Reading a nanobody interface on NusB, one variant at a time

The target is NusB, a transcription antitermination protein from unclassified Gammaproteobacteria; the sequence shown may be one domain of it. The binder is a nanobody, numbered here sequentially along its chain.

Target sequence: MLVQKGSRKTQSRSAARELLVKAIYQWLIANCTFDFLLDQFKADPEYKVVDQEYFDDLLDSIIKDQDNLNSLISENASRDIRNIDLVGKAILFIGLEELKIKNDIPTKVIINEAIELAKKYGVEDSYKFINAVLDKADLRK
Starting binder sequence: QVQLQESGGGLVQAGGSLRLSCAASGSISSIHMAGWYRQAPGKQREFVAISFRDFDYGAGSVKGRFTISRDNAKNTVYLQMNSLEPEDTAVYYCNVEWNSSFYWGQGTQVTVSA

Co-folded model of the target and the binder:
Amino acid sequence: MLVQKGSRKTQSRSAARELLVKAIYQWLIANCTFDFLLDQFKADPEYKVVDQEYFDDLLDSIIKDQDNLNSLISENASRDIRNIDLVGKAILFIGLEELKIKNDIPTKVIINEAIELAKKYGVEDSYKFINAVLDKADLRK
Amino acid sequence: QVQLQESGGGLVQAGGSLRLSCAASGSISSIHMAGWYRQAPGKQREFVAISFRDFDYGAGSVKGRFTISRDNAKNTVYLQMNSLEPEDTAVYYCNVEWNSSFYWGQGTQVTVSA
Repeated sequence: MLVQKGSRKTQSRSAARELLVKAIYQWLIANCTFDFLLDQFKADPEYKVVDQEYFDDLLDSIIKDQDNLNSLISENASRDIRNIDLVGKAILFIGLEELKIKNDIPTKVIINEAIELAKKYGVEDSYKFINAVLDKADLRK
Repeated sequence: QVQLQESGGGLVQAGGSLRLSCAASGSISSIHMAGWYRQAPGKQREFVAISFRDFDYGAGSVKGRFTISRDNAKNTVYLQMNSLEPEDTAVYYCNVEWNSSFYWGQGTQVTVSA
């Protein structure tokens, strides 16, 4: 088990990404509003240990950017977006939006975090697909 | 075509238990992801629990009280609801994801009286 420098801040941000997978998956299924979704997750005990500002801001940004994120996936995925499972789509949404708006986070860190989420929550070997999409989309070139 | 049928709802006193079932029928061979959602009058549909192969997750408001499970041989998903509170009153819907599509049941009413 390897702990990186700034481990409390890094772990709280990584925890925020994990909770975001759950929130975005729920949103893709239920199509609820940002405010309703946020109220539900603020009541979750896991919210107390995440980087809350990071969670709130990124969730809001993703929901507002849905059409663009779907387009980016369609343009850069080797398979039809309708054939991508919703957990995989949630992870892609997080990575793509971070690449777009979190310029202070290195690309390698964003992709690495997405791979870790895919290994934990995704279907078997989905991390390879997610890595390929994020690398090909590379919004910072 | 996949059809879902929820059952097991009803009226129960606070502190009581109910077990909801969601049976999938039609051309489905196996369920990949399944979940339970609920909607109270005048509110948006809210996440309750999800089951994905090696991963189960329940919303914070029901964690420790509600347990999702499933029987893949019967294509049936369950929600065990314990320690029910009046705030759990809602129509409960099951949802399944199969072949990158998702399907909803028609819902079953759960009413928890004080």

The site on the target is mostly helical, with short loops. Y25, I29, A30, L86 and V87 offer greasy and aromatic surface, D44 and E46 bring negative charge, and K119 to V123 form a rim with exposed backbone. The binder reaches it with all three CDRs and some framework residues, among them Y37, Q44, F47 and W104. Every structure and every verdict on binding below is computed from a modelled interface, not measured. Each variant is compared with the parent sequence, meaning the best design so far.

Problem: In the parent sequence, the binder's A59 lightly touches the target's Q40, and its N95 packs against the target's I29. Hypothetically, would A to F at position 59 with N to D at position 95 make this binder worse at binding the target or better?

Solution: Worse, by prediction. The model finds no reliable placement for either new side chain, so contacts cannot explain the result. Perhaps a charged D suits greasy I29 poorly, but the two mutations are not separated. The parent sequence stays.

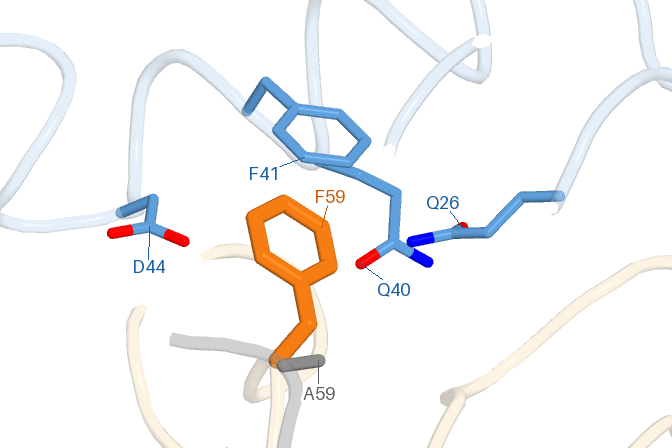
A to F at position 59, with the old side chain in gray, the new one in orange and the target's Q26, Q40, F41 and D44 in blue. In every panel, a dashed line is a polar contact in that particular model; the text goes by what most predictions agree on, which may be fewer bonds.

Problem: The binder's M33, in CDR1, packs on the target's Y25 and V87. Can you tell me, please, whether binding to the target gets worse or better with the M to T variant at position 33?

Solution: Better, most likely, according to the model. T33 keeps Y25 but gives up V87, while the binder's R53 gains a hydrogen bond to the backbone of the target's K119. A smaller side chain may let its surroundings settle more favorably. This variant becomes the parent sequence.

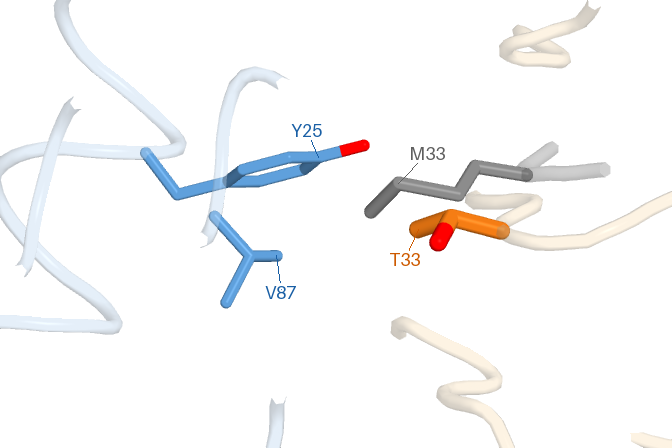
M to T at position 33, shown with the target's Y25 and V87.

Problem: The binder's R53, in CDR2, now hydrogen-bonds to the backbone of the target's K119 and G122. Would R to S at position 53 be a step backward for this binder?

Solution: No, more like standing still in the prediction. S53 only grazes Y121 and G122, and the binder's E97 now lies near the target's D85, a like charge. The arginine's hydrogen bonds probably add little net benefit here. The parent sequence is unchanged.

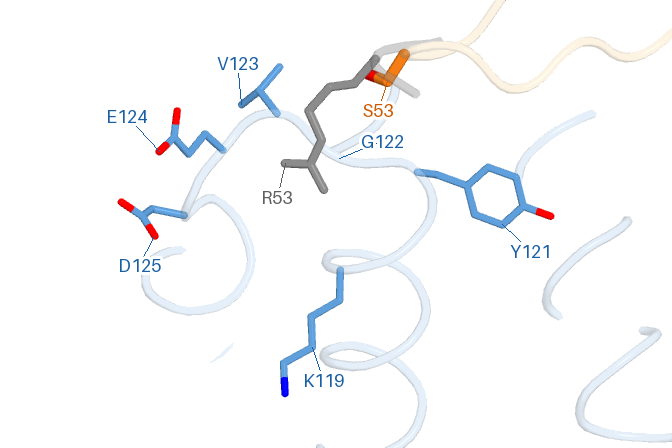
R to S at position 53, shown with the target's K119, Y121, G122, V123, E124 and D125.

Problem: The binder's F55 packs on the target's Y121; its E97, in CDR3, packs on L86 and hydrogen-bonds to that residue's backbone. Does the variant with F to V at position 55 and E to D at position 97 impair binding of this binder to the target?

Solution: No, it is predicted to improve binding. V55 packs on both K120 and Y121, and D97 on both Y25 and L86. Shorter side chains may simply fit better at these spots, though neither mutation can claim the credit alone. This pair enters the parent sequence.

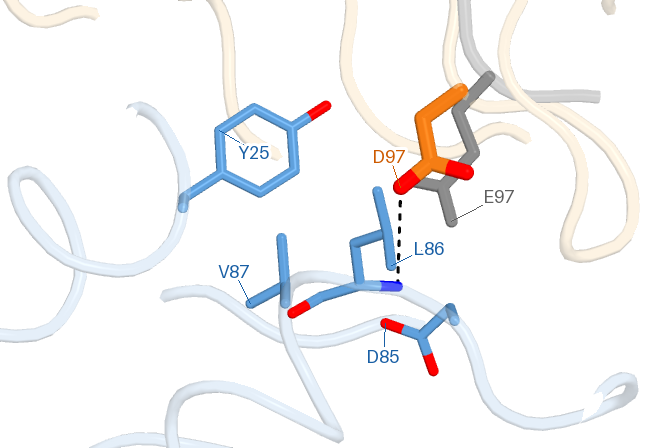
E to D at position 97, shown with the target's Y25, D85, L86 and V87.

Problem: The binder's T33 packs on the target's Y25, N95 on I29, and D97 on Y25 and L86. Y57 spreads over L19, K22, F41, D44 and E46, with a hydrogen bond to D44. If it isn't too much trouble, could you let me know whether T to V at 33, Y to K at 57, N to F at 95 and D to V at 97 are together likely to hurt the interaction with the target?

Solution: Yes, the model says they likely hurt it. The whole pose shifts. V33 keeps Y25, but K57 finds no lasting partner, and F95 and V97 make only slight contact with I29 and Y25. The binder's H32 gains contacts with V87, Y121 and G122, while its Q44 loses its hydrogen bonds to the target's T33. Losing Y57's broad contact is a likely contributor, though four mutations are mixed. The parent sequence stays.

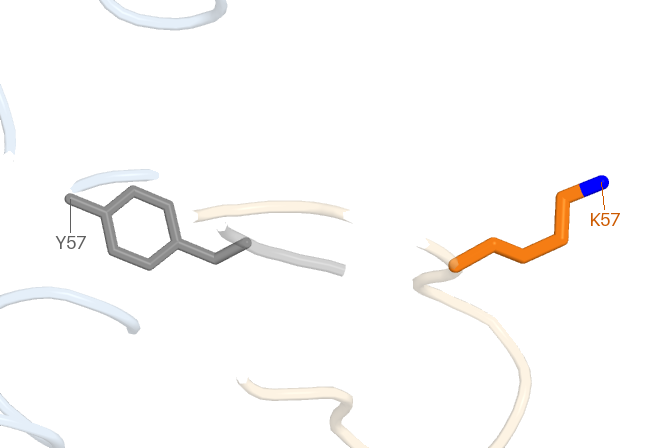
Y to K at position 57, with the old binder laid onto the new pose and no target residue close enough to be drawn.

Problem: The binder's G58 just touches the target's D44. Hypothetically, would G to D at position 58 make this binder worse at binding the target or better?

Solution: Neither better nor worse, by prediction. D58 also just touches D44. The contact is so slight that even a like charge probably matters little. The parent sequence stays.

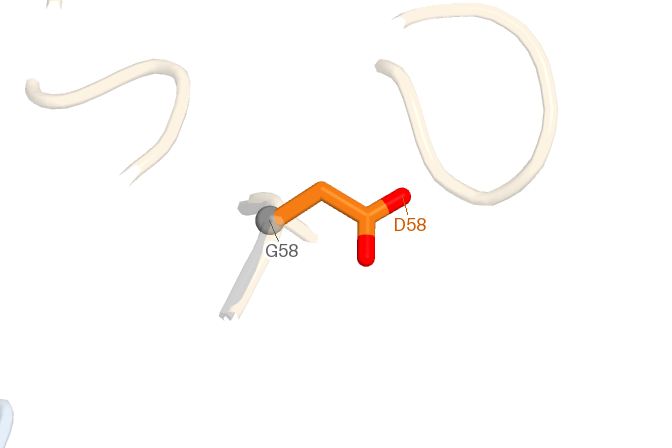
G to D at position 58, with no target residue close enough to be drawn.

Problem: The binder's S100, in CDR3, packs on the target's N83 and hydrogen-bonds to the backbone of N83 and I84. Can you tell me, please, whether binding to the target gets worse or better with the S to Y variant at position 100?

Solution: Most likely neither, the model suggests. Y100 packs on N83 and I84 without those hydrogen bonds; its larger aromatic surface may make up for them. The parent sequence stays.

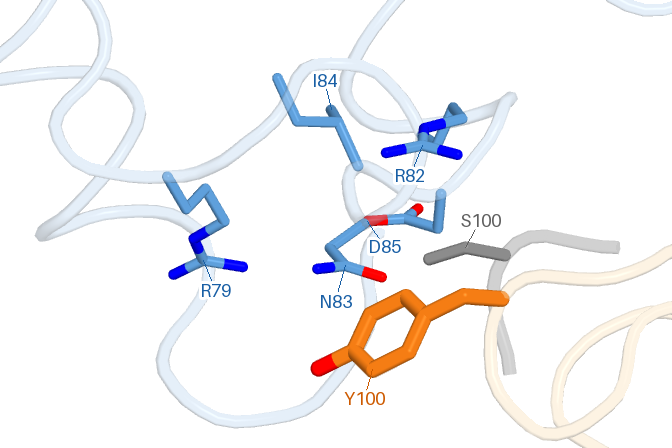
S to Y at position 100, shown with the target's R79, R82, N83, I84 and D85.

Problem: The binder's F52 packs on the target's K22, V87 and Y121. Y57 still covers L19, K22, F41, D44 and E46, N95 meets I29, and D97 meets Y25 and L86. Would F to R at 52, Y to L at 57, N to R at 95 and D to S at 97 be a step backward for this binder?

Solution: Yes, binding worsens by a large margin in the prediction. None of the four new side chains gets a trustworthy placement. An arginine at 52 would bring positive charge toward K22, one plausible problem among several. The parent sequence stays.

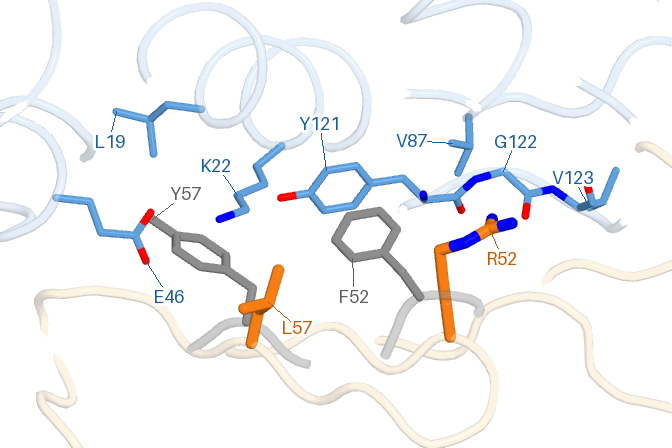
F to R at position 52 and Y to L at position 57, with the variant laid onto the earlier design's pose and the target's L19, K22, E46, V87, Y121, G122 and V123 drawn.

Problem: The binder's I50 packs on the target's Y25, F52 on K22, V87 and Y121, and F102 on I29 and L86, while R53 hydrogen-bonds to the backbone of G122. Does the variant with I to F at 50, F to L at 52, R to E at 53 and F to L at 102 impair binding of this binder to the target?

Solution: Yes, binding is predicted to be impaired. F50 moves to K22 and Q26, L52 keeps only Y121, and E53 merely skims Y121, G122 and V123. L102 holds both its partners, and the binder's T33 gains a hydrogen bond to Y25, but its N95 loses I29. Leucine at 52 is smaller and not aromatic, which may explain part of the loss; the mutations are not separated. The parent sequence stays.

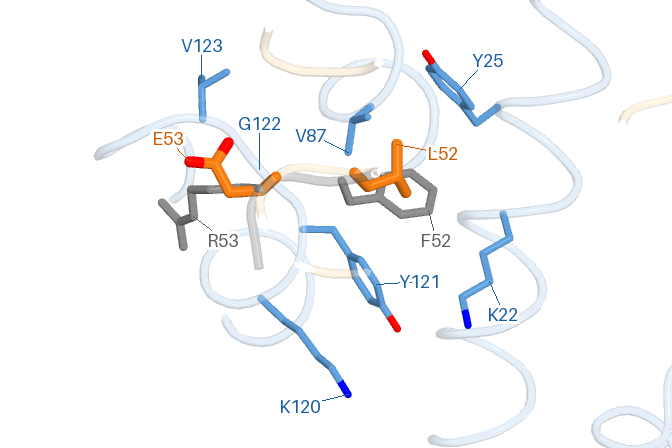
F to L at position 52 and R to E at position 53, shown with the target's K22, Y25, V87, K120, Y121, G122 and V123.

Problem: The binder's R53 hydrogen-bonds to the backbone of the target's G122. If it isn't too much trouble, could you let me know whether R to V at position 53 is likely to hurt the interaction with the target?

Solution: No, the interaction probably stays the same, as modelled. V53 packs on V123 instead, so a greasy contact may stand in for the polar one. The parent sequence stays.

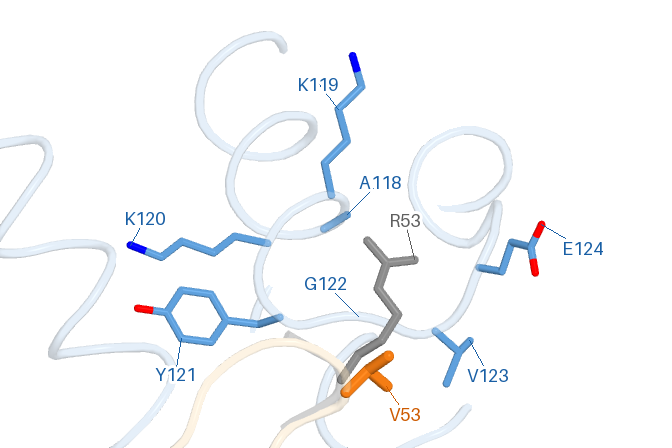
R to V at position 53, shown with the target's A118, K119, K120, Y121, G122, V123 and E124.

Problem: The binder's N99, in CDR3, has no lasting contact with the target. Hypothetically, would N to G at position 99 make this binder worse at binding the target or better?

Solution: Better, by prediction. G99 lightly touches I84, D85 and L86, and the binder's F52 adds Y25, yet S100 loses its contacts with N83. These changes do not clearly explain the gain; glycine's flexibility may help the loop settle. This variant becomes the parent sequence.

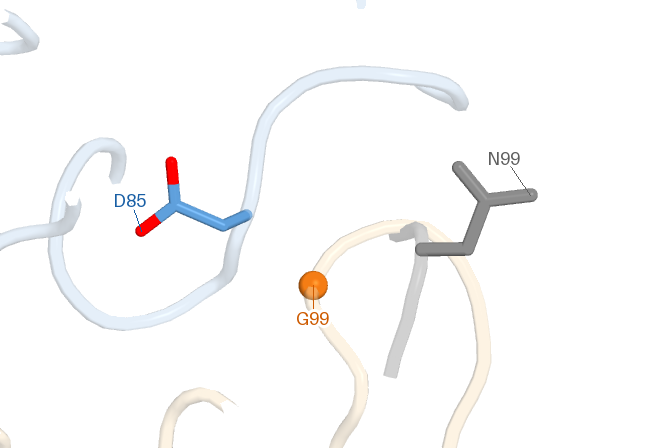
N to G at position 99, shown with the target's D85.

Problem: The binder's D54 slightly touches the target's K120, and its S100 slightly touches R82. Can you tell me, please, whether binding to the target gets worse or better with the variant carrying D to K at position 54 and S to G at position 100?

Solution: Worse, most likely, in the model's view. K54 and G100 make only faint contacts, with K119 and K120 and with R82, I84 and D85. Meanwhile the binder's D97 gives up a hydrogen bond to Y25 for one to the backbone of L86, and comes near D85. That like-charge approach may cost binding, but the pair leaves the blame unassigned. The parent sequence stays.

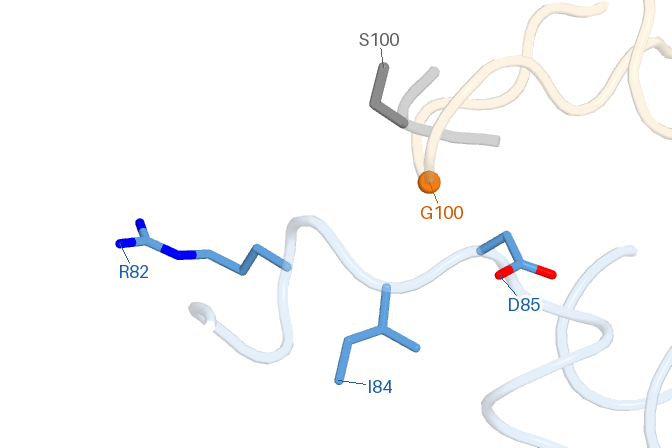
S to G at position 100 in the double variant, shown with the target's R82, I84 and D85.

Problem: Take the same S100, lightly touching the target's R82, and leave D54 alone. Would S to G at position 100 be a step backward for this binder?

Solution: Yes, binding worsens in the prediction, so this mutation is harmful by itself. G100 faintly touches R82, I84 and D85. Again D97 trades its hydrogen bond with Y25 for one to the backbone of L86 and nears D85, and F52 loses Y25. The repulsion between acids is a likely part of the cost. The parent sequence stays.

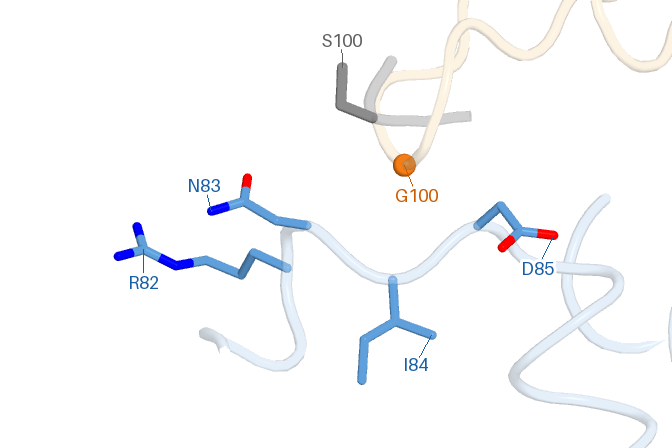
S to G at position 100 as a single mutation, shown with the target's R82, N83, I84 and D85.

Problem: The binder's R53 hydrogen-bonds to the backbone of the target's K119, and D54 slightly touches K120. Y57 packs on K22, F41 and E46 and hydrogen-bonds to D44, which G58 barely reaches. Does the variant with R to P at 53, D to R at 54, Y to H at 57 and G to Y at 58 impair binding of this binder to the target?

Solution: No, it is predicted to improve binding. P53 packs on V123, and R54 hydrogen-bonds to the backbone of K119 and G122. H57 hydrogen-bonds to K22, D44 and E46, while Y58 still only grazes D44. The binder's K63 loses salt bridges to D44 and E46. The added hydrogen bonds may outweigh that loss, but no single mutation earns the credit. This variant becomes the parent sequence.

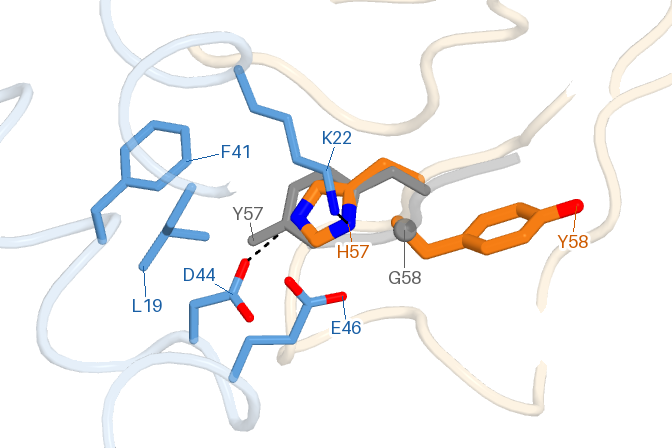
Y to H at position 57 and G to Y at position 58, shown with the target's L19, K22, F41, D44 and E46.

Problem: The binder's P53 packs on the target's V123. If it isn't too much trouble, could you let me know whether P to N at position 53 is likely to hurt the interaction with the target?

Solution: Yes, the model says it likely hurts it. N53 hydrogen-bonds to the backbone of G122, but R54 loses its own hydrogen bond there. The polar N probably gains nothing net while giving up the greasy contact with V123. The parent sequence stays.

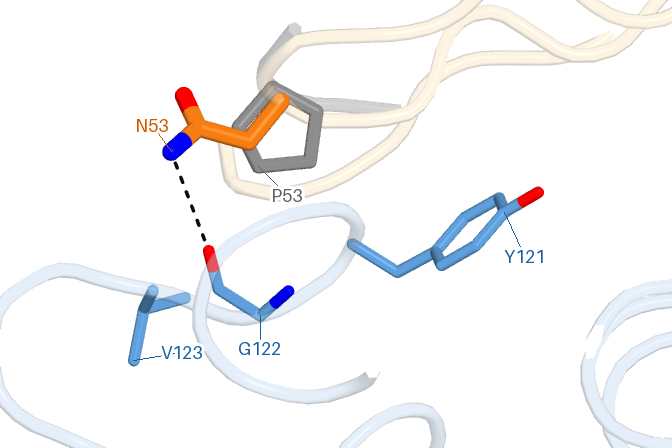
P to N at position 53, shown with the target's Y121, G122 and V123.

Problem: The binder's R54 hydrogen-bonds to the backbone of the target's K119 and G122, V55 packs on K120 and Y121, D97 hydrogen-bonds to Y25, and G99 lightly touches I84 and D85. Hypothetically, would R to L at 54, V to P at 55, D to F at 97 and G to R at 99 make this binder worse at binding the target or better?

Solution: Worse, and by a large margin, in the prediction. No new side chain is placed reliably. Neither L nor F can form side-chain hydrogen bonds, so the loss of those at 54 and 97 may contribute, but the effects cannot be separated. The parent sequence stays.

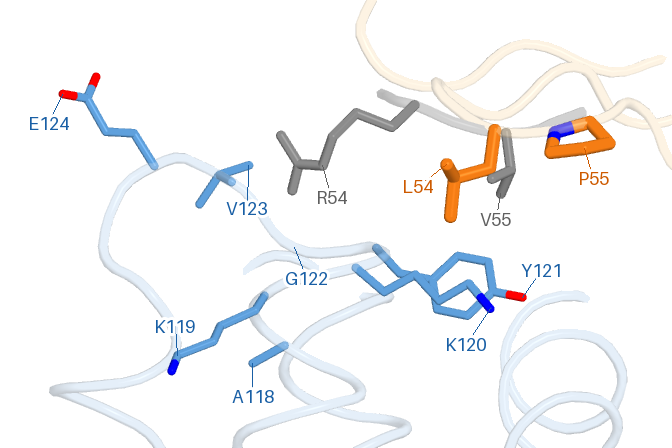
R to L at position 54 and V to P at position 55, shown with the target's A118, K119, K120, Y121, G122, V123 and E124.

Problem: The binder's F52 packs on the target's K22, Y25, V87 and Y121. H57 hydrogen-bonds to K22, D44 and E46, Y58 grazes D44, and N95 packs on I29. Can you tell me, please, whether binding to the target gets worse or better with the variant carrying F to M at 52, H to N at 57, Y to R at 58 and N to R at 95?

Solution: Worse, most likely, and the predicted drop is large. M52 keeps only Y121, N57 and R58 hold no lasting contact, and R95 stays on I29. The binder's F102 also loses I29. Replacing the aromatic F52 probably costs contact surface, though four mutations share the blame. The parent sequence stays.

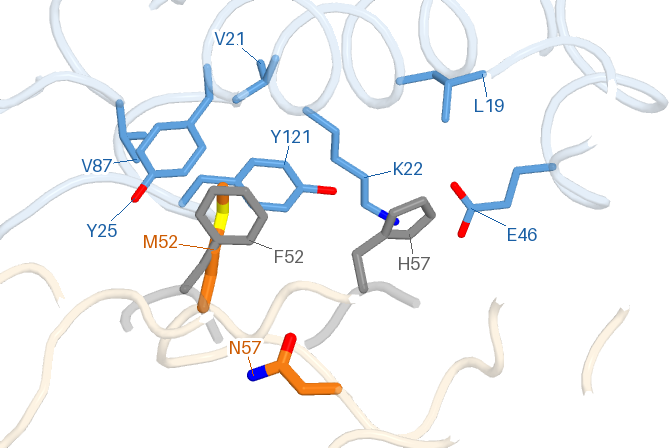
F to M at position 52 and H to N at position 57, shown with the target's L19, V21, K22, Y25, E46, V87 and Y121.

The best design overall is therefore the variant that brought in P53, R54, H57 and Y58, on top of T33, V55, D97 and G99. It is predicted to bind far better than the starting design, with a confidently modelled interface.

Final binder sequence: QVQLQESGGGLVQAGGSLRLSCAASGSISSIHTAGWYRQAPGKQREFVAISFPRVDHYAGSVKGRFTISRDNAKNTVYLQMNSLEPEDTAVYYCNVDWGSSFYWGQGTQVTVSA

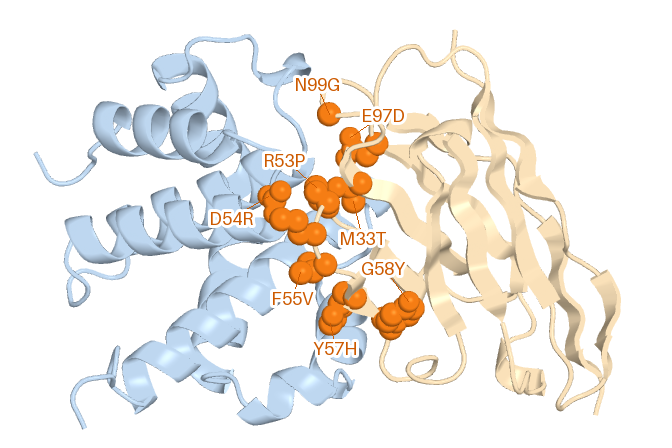
The whole final complex, with the target in pale blue, the binder in pale orange and the side chains that differ from the start as orange spheres.

What does this target want from a binder? The predictions favor an aromatic F at position 52, spanning the target's K22, Y25, V87 and Y121; R, L and M there all appear in losing variants, though always with other mutations. Position 57 seems to want a side chain that can both pack and hydrogen-bond near K22, D44 and E46: Y and H serve, while K, L and N come only in losing groups. At 97, a short acid that reaches Y25 looks best, kept away from D85. N95 is best left against I29, since D, F and R all accompany losses. T at 33 is favored over M.

Along the K119 to V123 rim, position 53 tolerates R, S or V in earlier parents, but once P is there, N is predicted to be worse. R at 54 and V at 55 belong to winning combinations, so their own shares remain unknown. In CDR3, G at 99 helps by itself, whereas G at 100 hurts by itself in that setting; S is the safer choice there. The framework contacts of Y37, Q44, F47 and W104 recur in the final model but are never mutated, so the predictions favor keeping them without proving their worth.